Mutating an antibody against a HicB family protein

The target is a HicB family protein from Cyanophyceae, or possibly one domain of it: MLTYKGYTGNIEIDLDTGILFGRVLDIKDVITFQGQTVEEARQEFYNSIDDYLEFCEELGETPEQPLADQLTFQKTP

The starting antibody Fv, numbered sequentially along each chain (H: marks heavy, L: light, and unprefixed residues are the target's), is: VH: QVQLQESGPGLVAPSQSLSITCTVSGFSLSISRMNWVRQPPGKGLEWLGMIYKDAKTFYNSALKSRLSISKDNSKSQVFLKMNSLHTDDTARYYCARTFLAGMYYWGQGTTLTVSS VL: DIVLTQSPASLSASVGETVTITCRASGNIFNQLAWYQQKQGKSPQLLVYYASILADGVPSRFSGSGSGTQYSLKINSLQPDDFGSYYCQHNFLGLNTFGGGTKLEIK

Structure prediction before any mutation:
Amino acid sequence: MLTYKGYTGNIEIDLDTGILFGRVLDIKDVITFQGQTVEEARQEFYNSIDDYLEFCEELGETPEQPLADQLTFQKTP
Amino acid sequence: QVQLQESGPGLVAPSQSLSITCTVSGFSLSISRMNWVRQPPGKGLEWLGMIYKDAKTFYNSALKSRLSISKDNSKSQVFLKMNSLHTDDTARYYCARTFLAGMYYWGQGTTLTVSS
Amino acid sequence: DIVLTQSPASLSASVGETVTITCRASGNIFNQLAWYQQKQGKSPQLLVYYASILADGVPSRFSGSGSGTQYSLKINSLQPDDFGSYYCQHNFLGLNTFGGGTKLEIK
Repeated sequence: MLTYKGYTGNIEIDLDTGILFGRVLDIKDVITFQGQTVEEARQEFYNSIDDYLEFCEELGETPEQPLADQLTFQKTP
Repeated sequence: QVQLQESGPGLVAPSQSLSITCTVSGFSLSISRMNWVRQPPGKGLEWLGMIYKDAKTFYNSALKSRLSISKDNSKSQVFLKMNSLHTDDTARYYCARTFLAGMYYWGQGTTLTVSS
Repeated sequence: DIVLTQSPASLSASVGETVTITCRASGNIFNQLAWYQQKQGKSPQLLVYYASILADGVPSRFSGSGSGTQYSLKINSLQPDDFGSYYCQHNFLGLNTFGGGTKLEIK
């Protein structure tokens, strides 16, 4: 489970290739990332979130919030 | 406003080296993933390589022995170098920014002709 | 490496028709597939990413679908501006592969 700037992401492994891949959870948009190691996948998760946020700013659009209001009330971990 | 602009020598002799520069504005290279893609006349798109924000590079395996991609974040420039040119390297060369899972922003491309 | 095979290589259609272009991958690509449009003399433009998500500003008459090794781009009610070349593209671990392209011509 990855976290960055209020977003959460999963990591899965493709057993045929050994490639790690994942997506940002709890949002409607698709933001994906991948890596050959856990550290590469983590860095790609960070990069993908930063790219998404910058792109929203460039377009003048509000970024989709993950369940931030609900997560704020839950106070994880 | 986002802009990507490629610049290069236009015409190069075989066996020489190519150096093409992509100059960007409207976004930061320090958080961007940048690609080089080429297209020979009348043919399809061929991916050449990518550079990540931390400067890690990935290359088309068929070309990697001849390619080098680098960048200068402070100058907002990405560089493509290719050695040992052949006439088959004649193409339009594009830089493109990956956003999420796709190349969202493209330059206009610059033409390289490799001819004796 | 993953190989993408597009079909058909060329296609003629009339304004108002619906067309489908396919992209087959040599192995599972987990919906990591994009579609691009390239009008003659212009740079490619992103249409679809993650197999089915329309890029910002792309008309809803475009749609992407598929999973595993088989993917499609559908264009409903062709407009004059839709004629050009179409490419699928796979991005995995920084490595990218384009399909061979499909040229869509006016009938």

None of these binders has been made or tested, so every structure and binding effect is a prediction.

H:A101 in CDR-H3 has no steady contact, while L:F30 in CDR-L1 rests on D14 and F21. True or false: the H:A101Q, L:F30W mutant would outperform the starting design. True, it is predicted to bind better and becomes the baseline. H:Q101 hydrogen-bonds to T32. L:W30 keeps the packing and adds a hydrogen bond to D14, which phenylalanine's ring cannot donate. Either new bond may help.

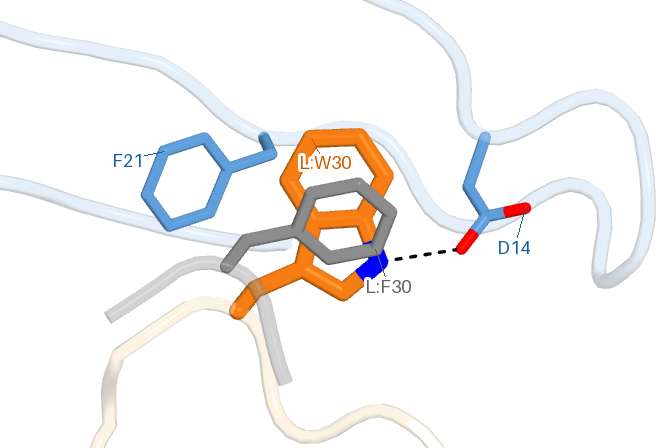
L:F30W beside D14 and F21, with the old side chain gray, the new one orange and target residues blue. The close-ups each come from a single predicted structure, whose polar contacts are dashed; the discussion ignores those that don't recur across predictions.

In CDR-H3, H:R97 forms a salt bridge with E58 and H:L100 lies against I31. Do H:R97Q and H:L100P make a better or a worse binder? A worse one, by prediction, with no reliable placement on the target. Glutamine gives up the charge pairing and proline may distort the loop, but both explanations are untested.

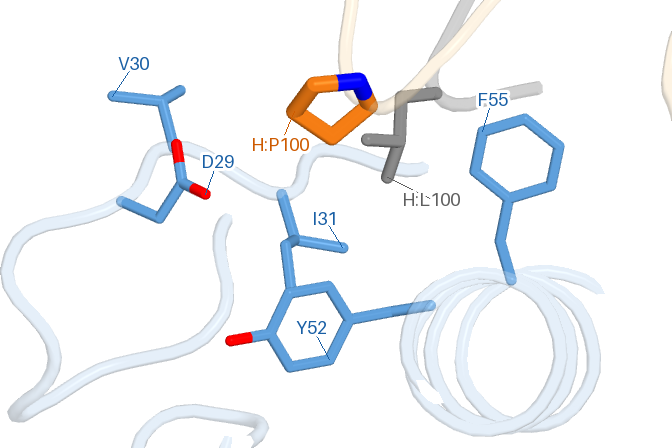
H:L100P with D29, V30, I31, Y52 and F55.

H:Y52 in CDR-H2 grazes E44, while L:Q32 in CDR-L1 touches F21 and hydrogen-bonds to Q34. Are H:Y52H and L:Q32Y a good or a bad idea? Neither, really: modelled binding holds steady and the baseline stays. H:H52 hydrogen-bonds to E44, and L:Y32 covers F21, T32 and Q34 while bonding to the G22 backbone. The added bonds may only repay the cost of taking polar groups out of water.

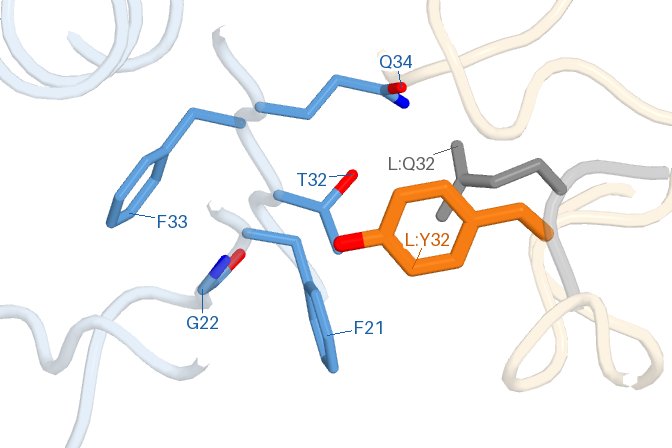
L:Q32Y with F21, G22, T32, F33 and Q34.

H:Y52 still just brushes E44, and L:F92 in CDR-L3 sits on I19. Following H:Y52D and L:F92L, how does the binder compare with the baseline? It is predicted to bind far better, and both mutations carry forward. H:D52 has no steady contact, but L:L92 reaches both I19 and F21. L:W30 also gains I13, and L:L93 gains I19. Leucine may let the light chain settle closer onto these hydrophobic strand residues, though its effect is not isolated.

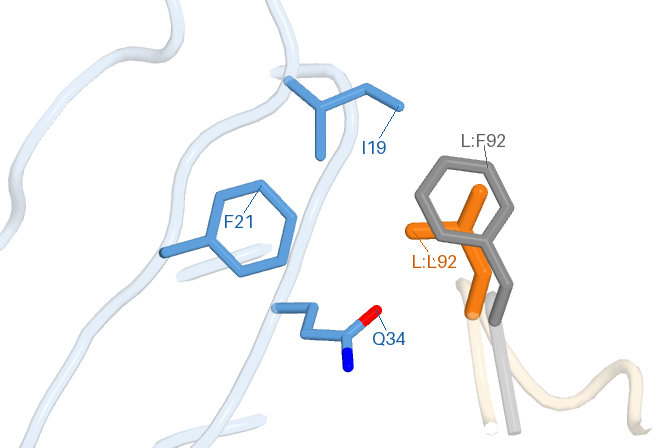
L:F92L with I19, F21 and Q34.

H:Y105 in CDR-H3 skims L59, and L:Y50 in CDR-L2 covers V30 and T32. Is the effect of H:Y105Q with L:Y50R enhancing, neutral or detrimental? Detrimental, the prediction says, so both are dropped. H:Q105 hardly reaches E58. L:R50 keeps the same neighbors without finding a salt bridge, and L:Q32 loses F21. Aromatic rings probably suit these partly hydrophobic surfaces better.

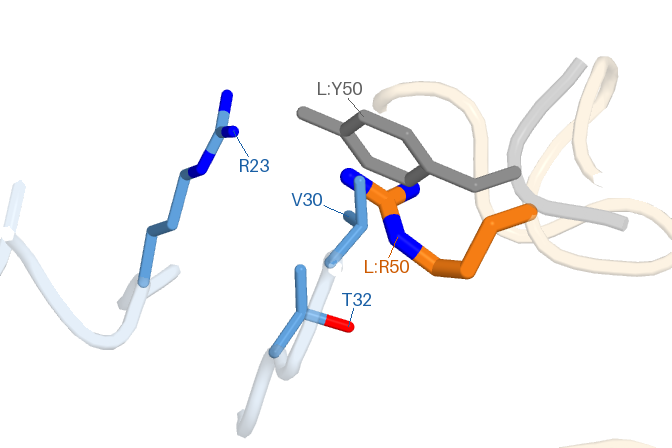
L:Y50R with R23, V30 and T32.

H:R33 in CDR-H1 pairs with D51, H:F58 in CDR-H2 has no stable partner, and H:F99 in CDR-H3 leans on F55. True or false: the H:R33K, H:F58Y, H:F99T mutant would beat the baseline. False, the two are predicted to tie, and the baseline stands. H:K33 only grazes D51, H:Y58 remains unengaged, and H:T99 still meets F55. The contacts do not explain why losing the salt bridge costs so little.

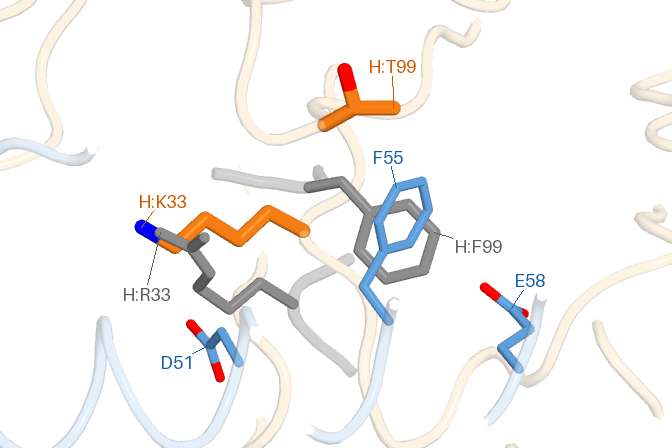
H:F99T and H:R33K with D51, F55 and E58.

L:I53 in CDR-L2 touches V30, and L:L92 rests on I19 and F21. Would L:I53N with L:L92G give a better or a worse binder? A worse binder is predicted, and the pair is set aside. L:N53 touches D29 and V30 and bonds to the V30 backbone, but L:G92 merely brushes Q34. L:W30 loses I13 and its bond to D14. Removing the leucine side chain likely loosens the packing across the strands.

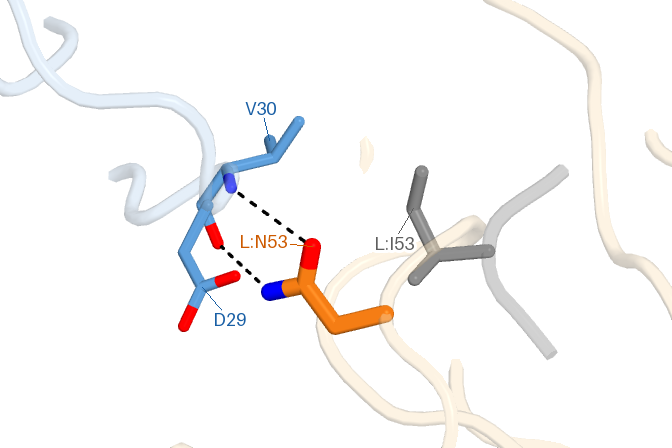
L:I53N with D29 and V30.

H:L100 now lies on the target's Y52, L:Q32 touches F21 and bonds to T32 and Q34, and L:I53 meets V30. Good idea or bad: H:L100K, L:Q32V and L:I53N? Good, as predicted affinity rises, and all three enter the baseline. H:K100 forms a salt bridge with D29 in a target loop, L:V32 keeps F21 without the hydrogen bonds, and L:N53 keeps V30. Nearby, H:F99 gains D51 and Y52, and H:R97 gains F55. The new charge pair is a plausible cause, though the three share the credit.

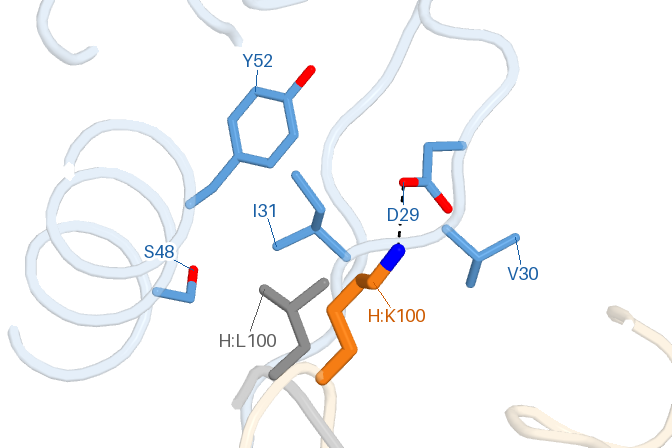
H:L100K with D29, V30, I31, S48 and Y52.

H:F99 spans D51, Y52 and F55 on the target's helix, while L:W30 covers E12, I13, D14 and F21 and bonds to D14. After H:F99R and L:W30F, how does binding compare? It is predicted to be far worse, so neither is kept. H:R99 retains only F55, with no salt bridge to the nearby acids. L:F30 loses E12, I13 and the hydrogen bond. Thinner packing at both sites probably accounts for the fall.

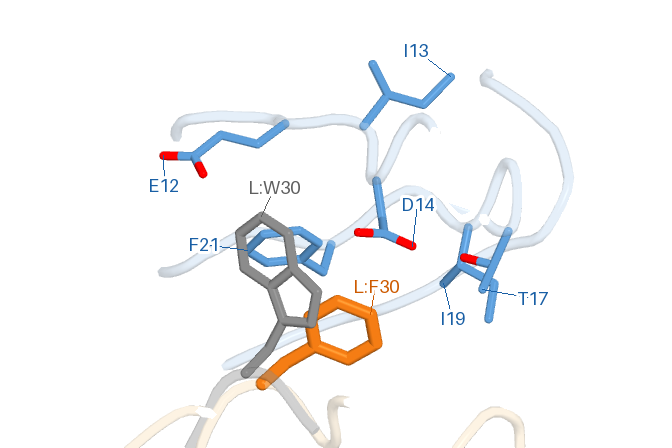
L:W30F with E12, I13, D14, T17, I19 and F21.

H:Y105 now rests on F55, and the backbone of L:N91 in CDR-L3 bonds to Q34. How would you classify H:Y105D with L:N91R: enhancing, neutral or detrimental? Detrimental in the model, leaving the baseline unchanged. L:R91 keeps the backbone bond, but H:D105 puts a negative charge near E58. H:R97 loses F55, and H:F99 loses D51 and Y52. Trading a ring for a repelling charge is the likelier cause.

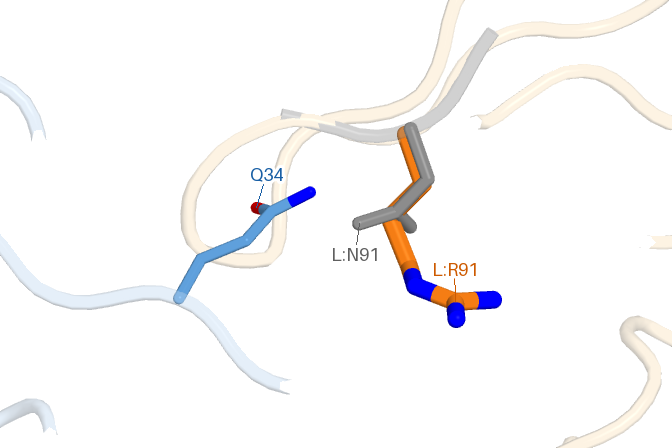
L:N91R beside Q34.

H:S28 in CDR-H1 has no lasting contact. L:L93 in CDR-L3 lies along I19, Q34, G35 and Q36, its backbone bonded to Q34. True or false: H:S28P with L:L93Y would outperform the baseline. False, it is predicted to fall far short and is discarded. H:P28 skims E58. L:Y93 gains a hydrogen bond to E40 but leaves I19, while L:W30 loses I13 and H:D52 comes near the like-charged E44. The larger ring may shift the binder off its hydrophobic footing.

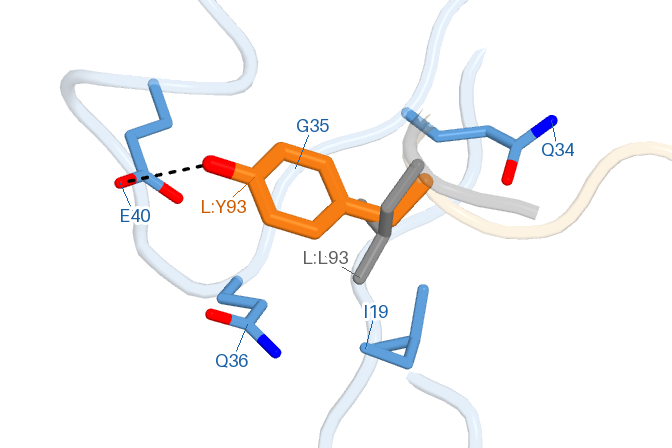
L:L93Y with I19, Q34, G35, Q36 and E40.

H:M34 in CDR-H1 and H:D52 make no steady contacts, whereas H:F99 covers D51, Y52 and F55. Do H:M34V, H:D52K and H:F99T yield a better or a worse binder? A much worse one is predicted, and none is kept. H:V34 and H:K52 find no partner, H:T99 holds only F55, and L:W30 loses E12 and I13. Threonine was tolerated earlier, when H:F99 touched only F55, so the ring may matter more in this baseline. Alternatively, H:M34V may disturb the antibody's core.

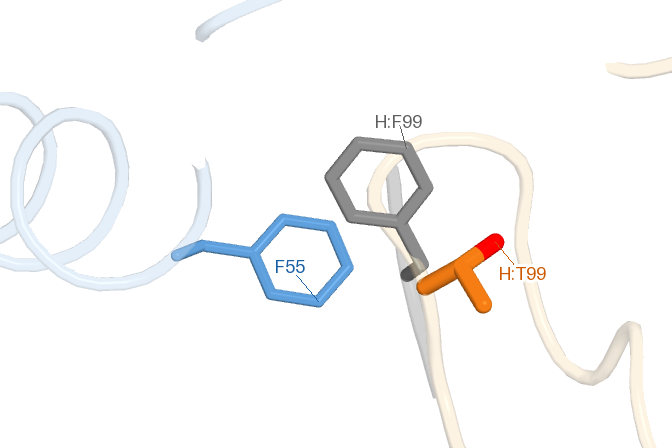
H:F99T beside F55, with the old binder laid onto the new pose.

H:I31 in CDR-H1 touches E54, and H:K53 in CDR-H2 just reaches N47. Are H:I31T and H:K53Q good or bad for binding? Neither: predicted binding holds level, so the baseline remains. H:T31 still touches E54 and H:Q53 still grazes N47. These light contacts with polar helix residues seem to need neither isoleucine's bulk nor lysine's charge.

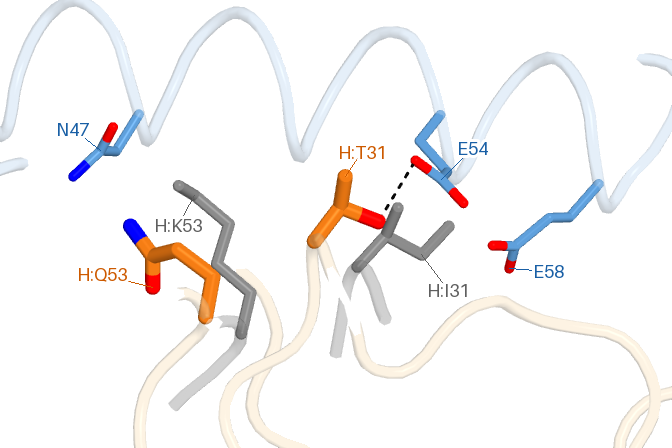
H:I31T and H:K53Q with N47, E54 and E58.

H:R33 pairs with D51, H:Y105 lies on F55, and L:N91 bonds to Q34 through its backbone. Following H:R33D, H:Y105E and L:N91P, how does the binder compare? It is predicted to bind far worse, with no trustworthy pose, and is dropped. The new acids would probably face an already acidic helix, and proline lacks a backbone NH and restricts the loop. Any of these could contribute.

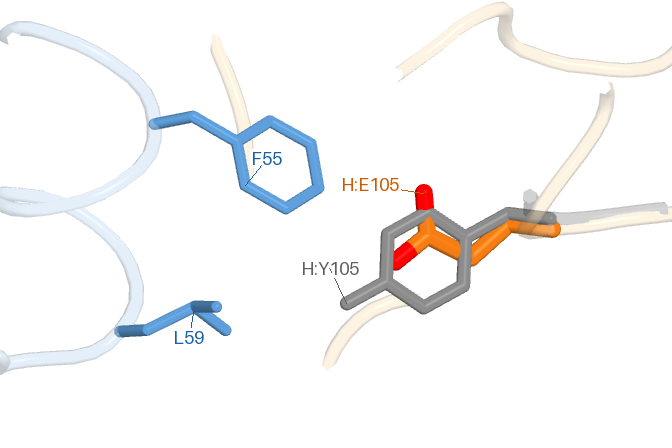
H:Y105E with F55 and L59, the mutant laid onto the earlier design's pose.

H:R33 has its salt bridge to D51, and H:D52 has no regular partner. Is H:R33K with H:D52K enhancing, neutral or detrimental? Neutral by prediction, so the baseline holds. H:K33 keeps the bridge, H:K52 pairs with E44, and H:K53 pairs with D51. However, H:F99 loses D51 and Y52, and H:Y105 loses F55. The new charge pairs may simply offset the lost packing.

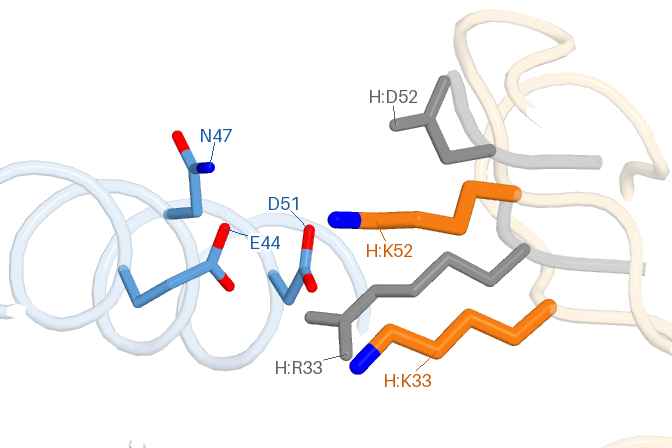
H:R33K and H:D52K with E44, N47 and D51.

The best design carries H:Y52D, H:L100K, H:A101Q, L:F30W, L:Q32V, L:I53N and L:F92L. It is predicted to bind far better than the start, with a confidently modelled interface, and its sequence is: VH: QVQLQESGPGLVAPSQSLSITCTVSGFSLSISRMNWVRQPPGKGLEWLGMIDKDAKTFYNSALKSRLSISKDNSKSQVFLKMNSLHTDDTARYYCARTFKQGMYYWGQGTTLTVSS VL: DIVLTQSPASLSASVGETVTITCRASGNIWNVLAWYQQKQGKSPQLLVYYASNLADGVPSRFSGSGSGTQYSLKINSLQPDDFGSYYCQHNLLGLNTFGGGTKLEIK

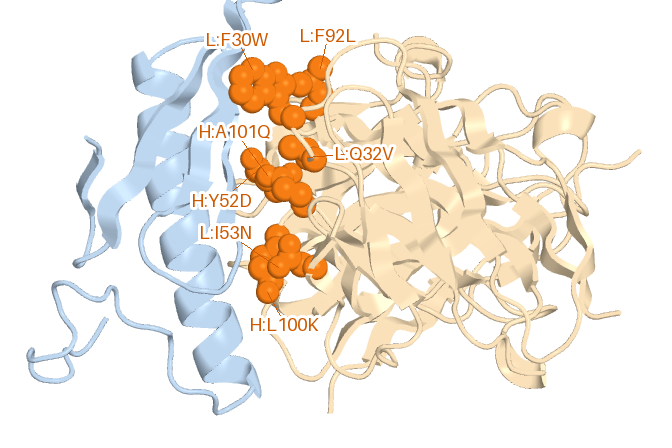
The final complex, with the target pale blue, the binder pale orange and side chains that differ from the start as orange spheres.

Although most mutations were judged in groups, the predictions favor hydrophobic packing flanked by complementary charges. On the strands around I19 and F21, they favor tryptophan at L:30, bonded to D14, and leucines at L:92 and L:93, with valine sufficient at L:32. L:Y50 covers V30 and T32, and the CDR-L3 backbone bonds to Q34. On the helix, they favor rings at H:99 and H:105 against F55. Positive side chains at H:33, H:97 and H:100 meet D51, E58 and D29, while H:31, H:52 and H:53 appear more forgiving.

The predictions argue against acids facing the acidic helix, prolines in the contacting loops, and swapping the packing rings for charged side chains. Extra hydrogen bonds or salt bridges bring no predicted gain here when the packing around I19 or F55 is given up for them.